# Design review of an antibody Fv against the co-chaperonin GroES

Target, bacterial GroES: MSYDTNNMKLKPLGDHVIVKPITEDEITKSGIVLPDTIDKEKPEKGEVVAVGTGKLLDNGQSSKMSVKVGDKVMFKKYSPDEIKVDGVEYLIISESDILGILE

Starting Fv: VH: QVQLQQSGAELMKPGASVKISCKATGYTFTDYNIAWVKQRPGHGLEWIGEINPKNGKTNYNEKFKGKATFTADTSSNTAYMQLSSLTSEDSAVYYCARQIIVTAAMDYWGQGTTLTVSS VL: DIQMTQTTSSLSASLGDRVTISCRASQDIDDDLNWYQQKPDGTVKLLIYYADDLKSGVPSRFSGSGSGTDYSLTISNLEQEDIATYFCQQVYSLPFTFGGGTKLEIK

Backbone model:
Amino acid sequence: MSYDTNNMKLKPLGDHVIVKPITEDEITKSGIVLPDTIDKEKPEKGEVVAVGTGKLLDNGQSSKMSVKVGDKVMFKKYSPDEIKVDGVEYLIISESDILGILE
Amino acid sequence: QVQLQQSGAELMKPGASVKISCKATGYTFTDYNIAWVKQRPGHGLEWIGEINPKNGKTNYNEKFKGKATFTADTSSNTAYMQLSSLTSEDSAVYYCARQIIVTAAMDYWGQGTTLTVSS
Amino acid sequence: DIQMTQTTSSLSASLGDRVTISCRASQDIDDDLNWYQQKPDGTVKLLIYYADDLKSGVPSRFSGSGSGTDYSLTISNLEQEDIATYFCQQVYSLPFTFGGGTKLEIK
């Protein structure tokens, strides 16, 4: 599902994270990878552009988020919500979908 | 790595126009806004406005409407700010910065361009 | 326009000190506040966004706090490299205005 939220800032709630997918890093030995060759079952890479407030814990406090804006992450993609803000597409994913932070 | 490289210093006469460039590398240029900021000694930082390179949408600080004009060239990954009808009040350092659309954080800045307008 | 006020324009401290830089908004800005560091050579970096979230790569001795109209940047264990001017910025509403800056010097 894709949303276009003109001129609105977006702060993700809970353990959600907004990620800008990195598609320009897929260059084969022989050339540029076309978009229609994307393997939907493999982990994707992206840059974190917004971090949520943390998951509400049983003690009433919010969990600490383990990622920060600017982190490059690998994450699993299973039909994540796609959001479009001012013509730019983002993914909203749960922190639990993040497999790791790339160096 | 993200880098914003601005054009060099300018010495201009009053009444002229100047165009400052901001070349982006290391990221997808159309995925972020470019913001422009003015810094004069004793006046701190002033947000001039922003442009979305993907669709050309701009937002200007009302103070700079009619003074500043933003454009973006997606074929060269370069944003431009034109300043018109220059006066000594326009003498400043001008920065471009990458601005995250959803949070408005300016996470990478250019090196600054010094403009001197002398009568 | 939302005015951002940093009442301390200049601050001197010793290495290892804990310093706090204040920023006040003319209205509630709902934690939509960024902090920037400008080094003497003019280099500008984002330190903190959304009042208290550290940008990746920023040393943990930097922290942000506050809510509503009153916000603070705290630097613990001050180091020589922290000589800079620090600016807050609200991003609650257009135009996105900055505070006047606080110049930090180490004595």

The site combined target strand residues, including K20, E47, V49, V85, V88 and Y90, with loop residues around K9–K11, K68–V69 and D86–G87. In the starting model, heavy-chain CDR-H3 laid hydrophobic side chains against L10, V49, V85, V88 and Y90. Around them, heavy-chain D31, K57 and R98 formed salt bridges with target K20, D86 and E47, respectively. The light chain met the target at K9, K11 and K68–D71.

All structures and binding outcomes here were computed, and none was measured in an assay. Residues are numbered sequentially along each chain, without an antibody numbering scheme. Each variant was built on and compared with the parent sequence, meaning the best design up to that point.

## 1. Heavy-chain Y32E

Y32E lowered the predicted affinity and was discarded. The CDR-H1 tyrosine had only grazed target K20, E47 and V49, whereas glutamate lay against target Y90 and hydrogen-bonded to it. Heavy-chain D31 lost its contact with target V88, and heavy-chain I101 lost target D86. Replacing a ring with a negative charge near target E47 may have cost more than the new bond returned.

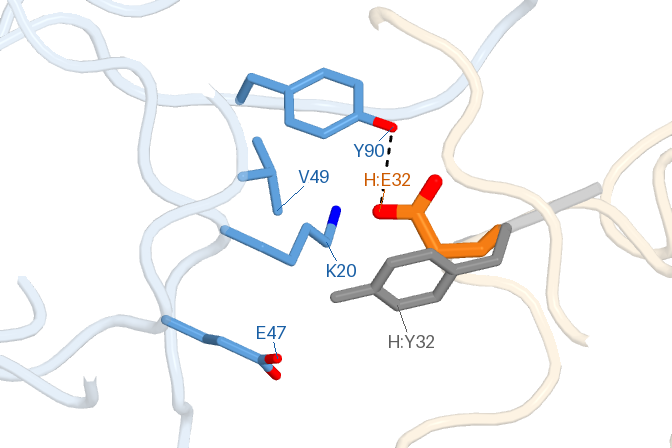
Heavy-chain Y32E, with the old side chain in gray, the new one in orange and target K20, E47, V49 and Y90 in blue. Each close-up shows one of several predicted models, with close polar atoms joined by dashes; only those that persist from model to model count as bonds in the text.

## 2. Heavy-chain Y32H

For the Y32H variant, the predicted strength of binding held roughly steady, so the parent sequence stayed. Histidine brushed only target V49, where tyrosine had also brushed K20 and E47. The D31–V88 and I101–D86 contacts between heavy chain and target disappeared again, which suggests that their loss alone did not explain the glutamate result.

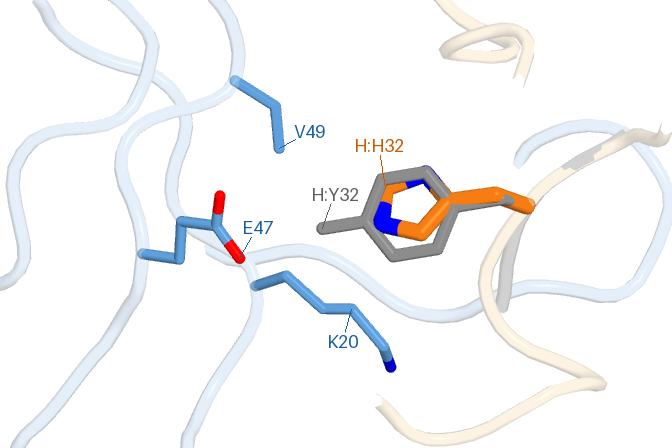
Heavy-chain Y32H beside target K20, E47 and V49.

## 3. Heavy-chain N52D

The N52D variant was dropped, as it was predicted to bind worse. The CDR-H2 asparagine had hydrogen-bonded to the backbone of target D86, which aspartate hardly reached. Heavy-chain K54 also lost its hydrogen bond to the target G87 backbone, and heavy-chain K57 its salt bridge with D86. Aspartate lacks the amide donor and would repel D86, plausibly loosening this whole edge.

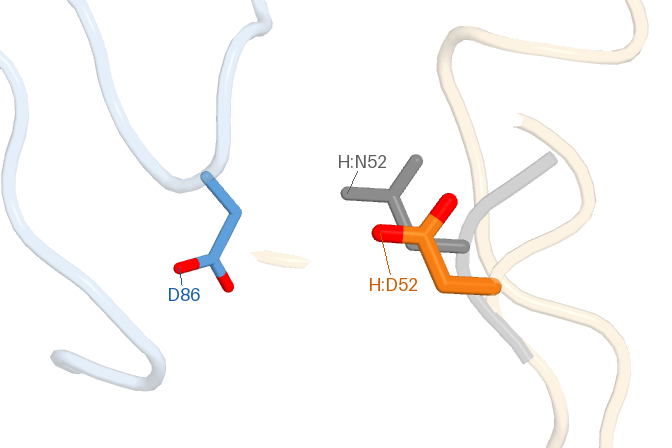
Heavy-chain N52D near target D86.

## 4. Heavy-chain Y32W

Y32W raised the predicted affinity and entered the parent sequence. Tryptophan rested against target K20 and E47, which tyrosine had merely skimmed. Heavy-chain V102 gained contact with target V49, while heavy-chain I101 again lost target D86. The larger ring probably bridged a gap that tyrosine and histidine left open, covering the aliphatic stems of the charged residues without adding a charge as glutamate had.

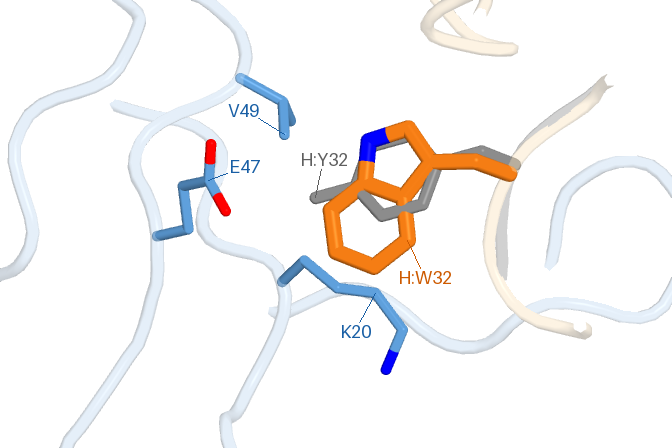
Heavy-chain Y32W with target K20, E47 and V49.

## 5. Light-chain S93D

With S93D, computed binding strength stayed about the same, and the mutation was not kept. Neither serine nor aspartate made lasting contact with the target from this CDR-L3 position, so the added charge apparently had nothing to act on.

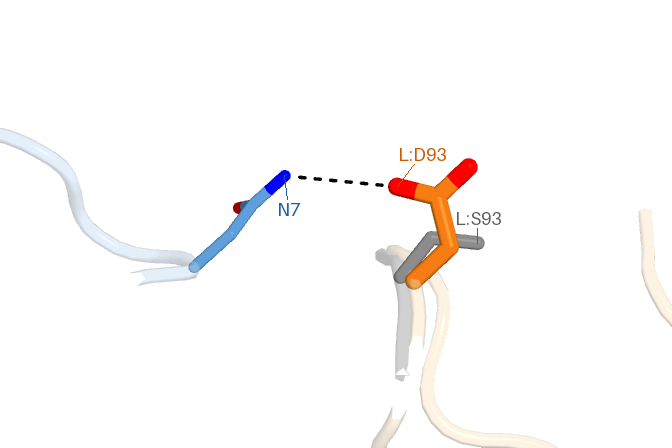
Light-chain S93D and target N7.

## 6. Light-chain K55Y

The K55Y variant was a keeper, with better predicted binding. The CDR-L2 lysine had made only glancing contact with target K68 and V69, while tyrosine settled against V69 and G70. Light-chain Y49 gained a hydrogen bond to the V69 backbone, light-chain D32 a salt bridge with target K9, and heavy-chain T103 contact with target A50. A flat ring likely suited this valine–glycine surface better than a flexible positive side chain near K68.

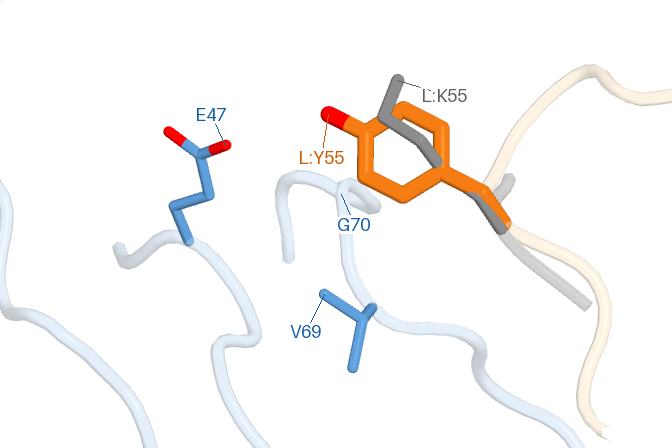
Light-chain K55Y alongside target E47, V69 and G70.

## 7. Light-chain D32Q

D32Q left the predicted affinity essentially unchanged and was set aside. The CDR-L1 aspartate's salt bridge with target K9 gave way to a faint glutamine contact, and heavy-chain I101 regained target D86. The salt bridge seemed dispensable, as ion pairs often are when water can substitute for the partner.

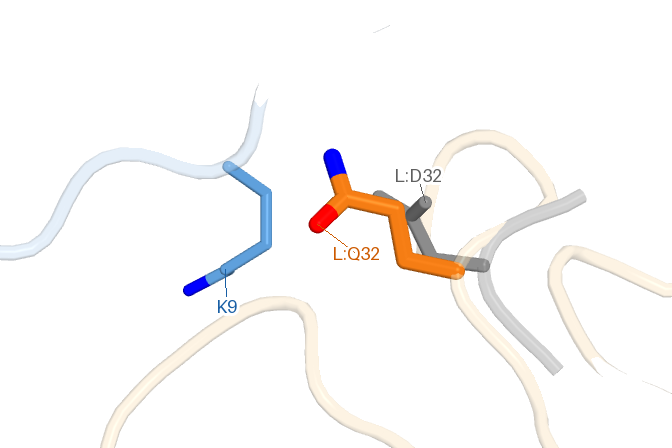
Light-chain D32Q near target K9.

## 8. Heavy-chain I100W

For the I100W variant, the predicted strength of binding fell sharply, and isoleucine was retained. That CDR-H3 residue had sat against target V49. With tryptophan, the complex could not be modelled with confidence, so no new contacts could be trusted. The bulky ring may simply not have fitted the space.

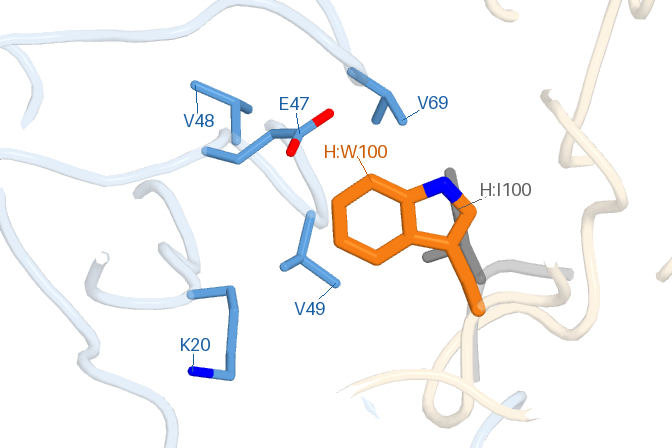
Heavy-chain I100W among target K20, E47, V48, V49 and V69.

## 9. Light-chain L54N

The L54N variant brought no real gain or loss in predicted binding and was not adopted. The CDR-L2 leucine had leaned on target K68, and the polar asparagine scarcely met it. That hydrophobic contact appeared to contribute little.

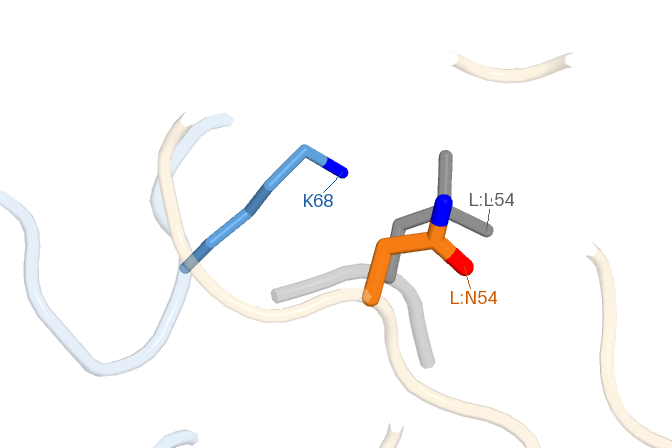
Light-chain L54N beside target K68.

## 10. Heavy-chain A104P

A104P increased the predicted affinity and joined Y32W and K55Y in the parent sequence. Alanine had been only just within reach of target K9, but proline pressed against it. Neighboring heavy-chain T103 traded its contact with target A50 for a hydrogen bond to the target V49 backbone. Proline restricts the main chain, so it may have held CDR-H3 in a favorable shape while also adding nonpolar surface.

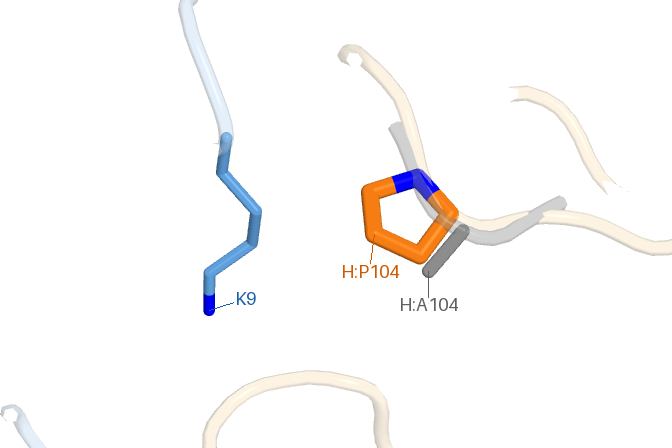
Heavy-chain A104P with target K9.

## 11. Light-chain Y92I

Predicted binding strength persisted at about the same level with Y92I, which was not carried forward. The backbone of this CDR-L3 residue had hydrogen-bonded to target K9, but with isoleucine only a marginal contact remained. Neither that bond nor the tyrosine ring seemed essential.

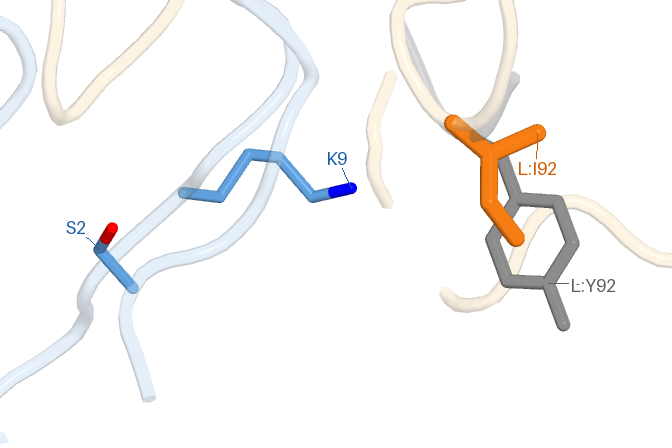
Light-chain Y92I near target S2 and K9.

## 12. Heavy-chain N59H

The N59H variant was predicted to bind about as well as the parent sequence, which therefore stood. The CDR-H2 asparagine had no consistent target partner, whereas histidine lay against target M8. The new contact brought no evident benefit, perhaps because that loop near the target's N-terminus offered little firm support.

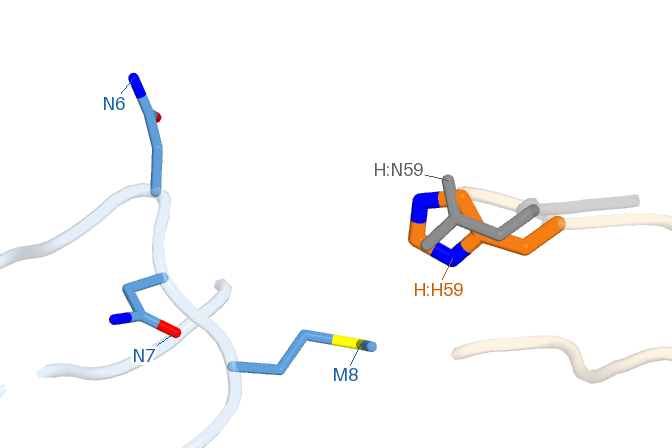
Heavy-chain N59H next to target N6, N7 and M8.

## 13. Heavy-chain R98K

R98K greatly lowered the predicted affinity and was rejected. Like arginine, lysine formed a salt bridge from the base of CDR-H3 to target E47. Farther away, heavy-chain D31 lost contact with target V88, and heavy-chain K54 with target G87. These changes hardly accounted for so large a drop. Arginine's longer reach and flat guanidinium group may have organized the loop in a way that charge alone could not.

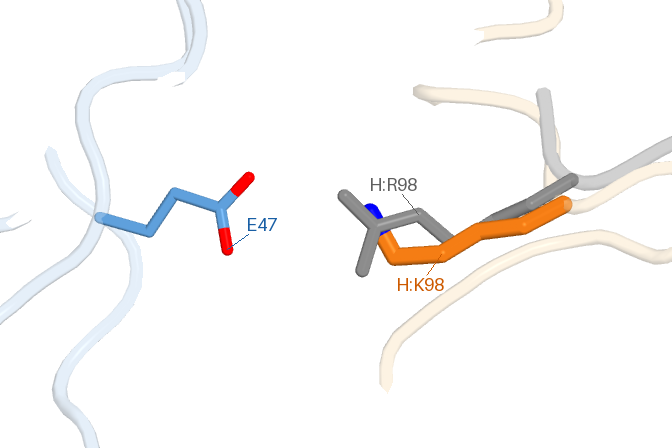
Heavy-chain R98K facing target E47.

## 14. Heavy-chain V102Q

For the V102Q variant, computed binding strength shrank severely, and valine stayed. This CDR-H3 valine had nestled among target L10, V49, V85 and Y90, with a backbone-to-backbone hydrogen bond to L10. Glutamine touched V49, A50 and Y90 and hydrogen-bonded to Y90, but lost L10 and V85. Heavy-chain D31 and I101 both lost target V88, and the salt bridge from heavy-chain K57 to target D86 broke. A longer, polar side chain probably could not sit in this hydrophobic pocket without displacing the loop.

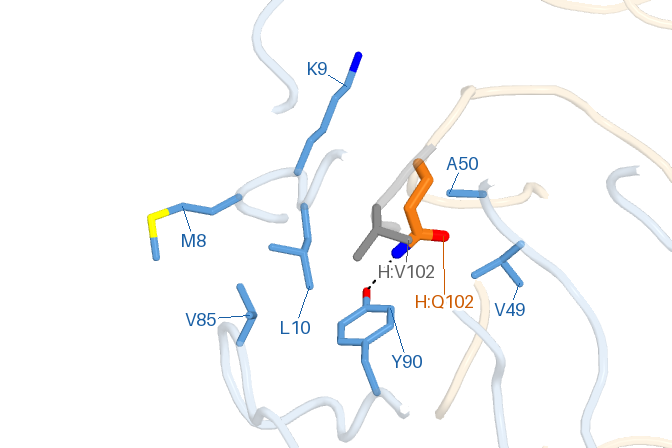
Heavy-chain V102Q amid target M8, K9, L10, V49, A50, V85 and Y90.

## 15. Light-chain Y92S

The Y92S variant came out about even in predicted binding and was passed over. Serine preserved the hydrogen bond from its own backbone to target K9, as tyrosine had. Taken with the isoleucine result, this suggested that side-chain identity mattered little here.

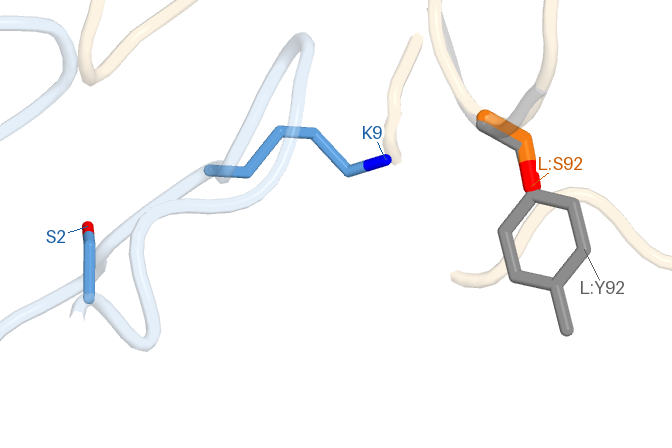
Light-chain Y92S with target S2 and K9.

## 16. Light-chain L54F

L54F kept the predicted affinity roughly where it was, so leucine remained. Phenylalanine rested on target K68 just as leucine had, and its larger surface apparently found nothing more to cover.

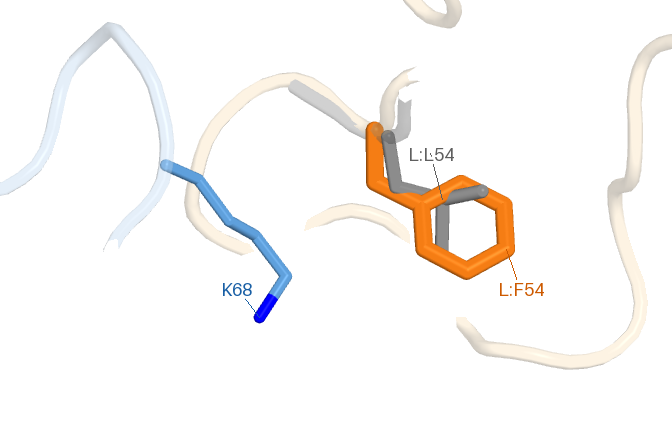
Light-chain L54F against target K68.

## 17. Light-chain Y49F

With Y49F, the predicted strength of binding declined, and the variant was discarded. Phenylalanine kept this framework position in contact with target V69 but lost tyrosine's hydrogen bond to the V69 backbone. Heavy-chain I101 gained contacts with target V85 and D86, which did not compensate. Since the mutation removed only a hydroxyl, the lost hydrogen bond was the likeliest cause.

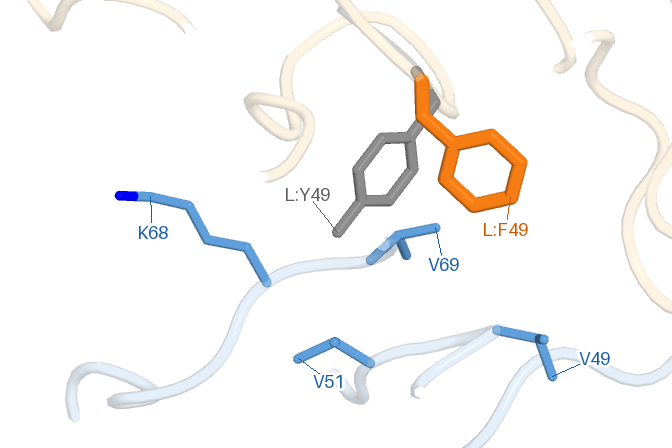
Light-chain Y49F near target V49, V51, K68 and V69.

## 18. Light-chain L54K

The L54K variant neither gained nor lost appreciably in predicted binding and was not retained. Lysine lay along target K68 as leucine had, despite their matching charges. Leucine, asparagine, phenylalanine and lysine all fared alike, suggesting an exposed position with little influence.

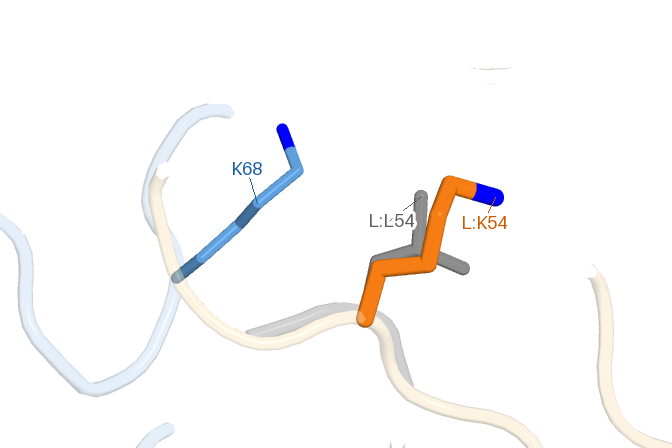
Light-chain L54K beside target K68.

## The resulting design

The best design carried heavy-chain Y32W and A104P with light-chain K55Y. It was predicted to bind far better than the starting Fv, and its interface was modelled with confidence. In that model, heavy-chain W32 still rested on target K20, though no longer consistently on E47.

Final Fv: VH: QVQLQQSGAELMKPGASVKISCKATGYTFTDWNIAWVKQRPGHGLEWIGEINPKNGKTNYNEKFKGKATFTADTSSNTAYMQLSSLTSEDSAVYYCARQIIVTPAMDYWGQGTTLTVSS VL: DIQMTQTTSSLSASLGDRVTISCRASQDIDDDLNWYQQKPDGTVKLLIYYADDLYSGVPSRFSGSGSGTDYSLTISNLEQEDIATYFCQQVYSLPFTFGGGTKLEIK

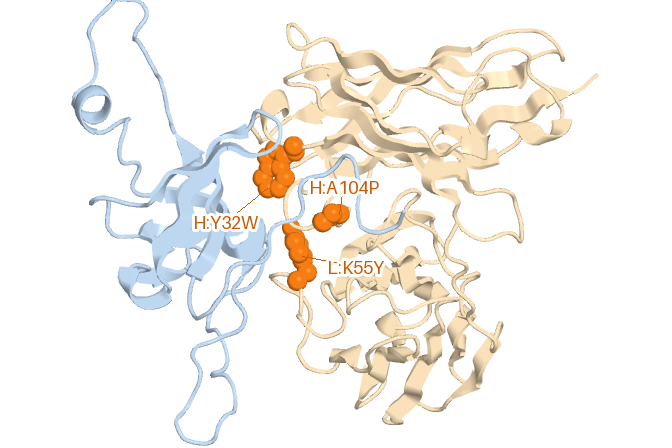
The whole final complex, with the target in pale blue, the binder in pale orange and the side chains that differ from the start as orange spheres.

## What GroES wants from a binder

The predictions favored a closely fitted CDR-H3 at the center of the site. That meant compact, branched hydrophobic residues: heavy-chain V102 among target L10, V49, V85 and Y90, and heavy-chain I100 against V49. They also favored arginine specifically at heavy-chain 98, paired with target E47. Glutamine at 102, tryptophan at 100 and even lysine at 98 carried the largest predicted penalties.

Around that core, the predicted gains came from placing rings where side chains had fallen just short of the target. These were tryptophan at heavy-chain 32 over target K20, proline at heavy-chain 104 against K9, and tyrosine at light-chain 55 over V69 and G70. The models also preferred hydrogen-bond donors facing the target backbone, namely heavy-chain N52 at D86 and light-chain Y49 at V69. They argued against removing those donors or putting acidic residues at heavy-chain 32 and 52, near target E47 and D86.

Light-chain positions 32, 54, 92 and 93 and heavy-chain position 59 tolerated the substitutions tried, without predicted benefit. Overall, the predictions favored preserving the hydrophobic core and its backbone hydrogen bonds and filling the gaps beside it, over adding charges or contacts at the rim.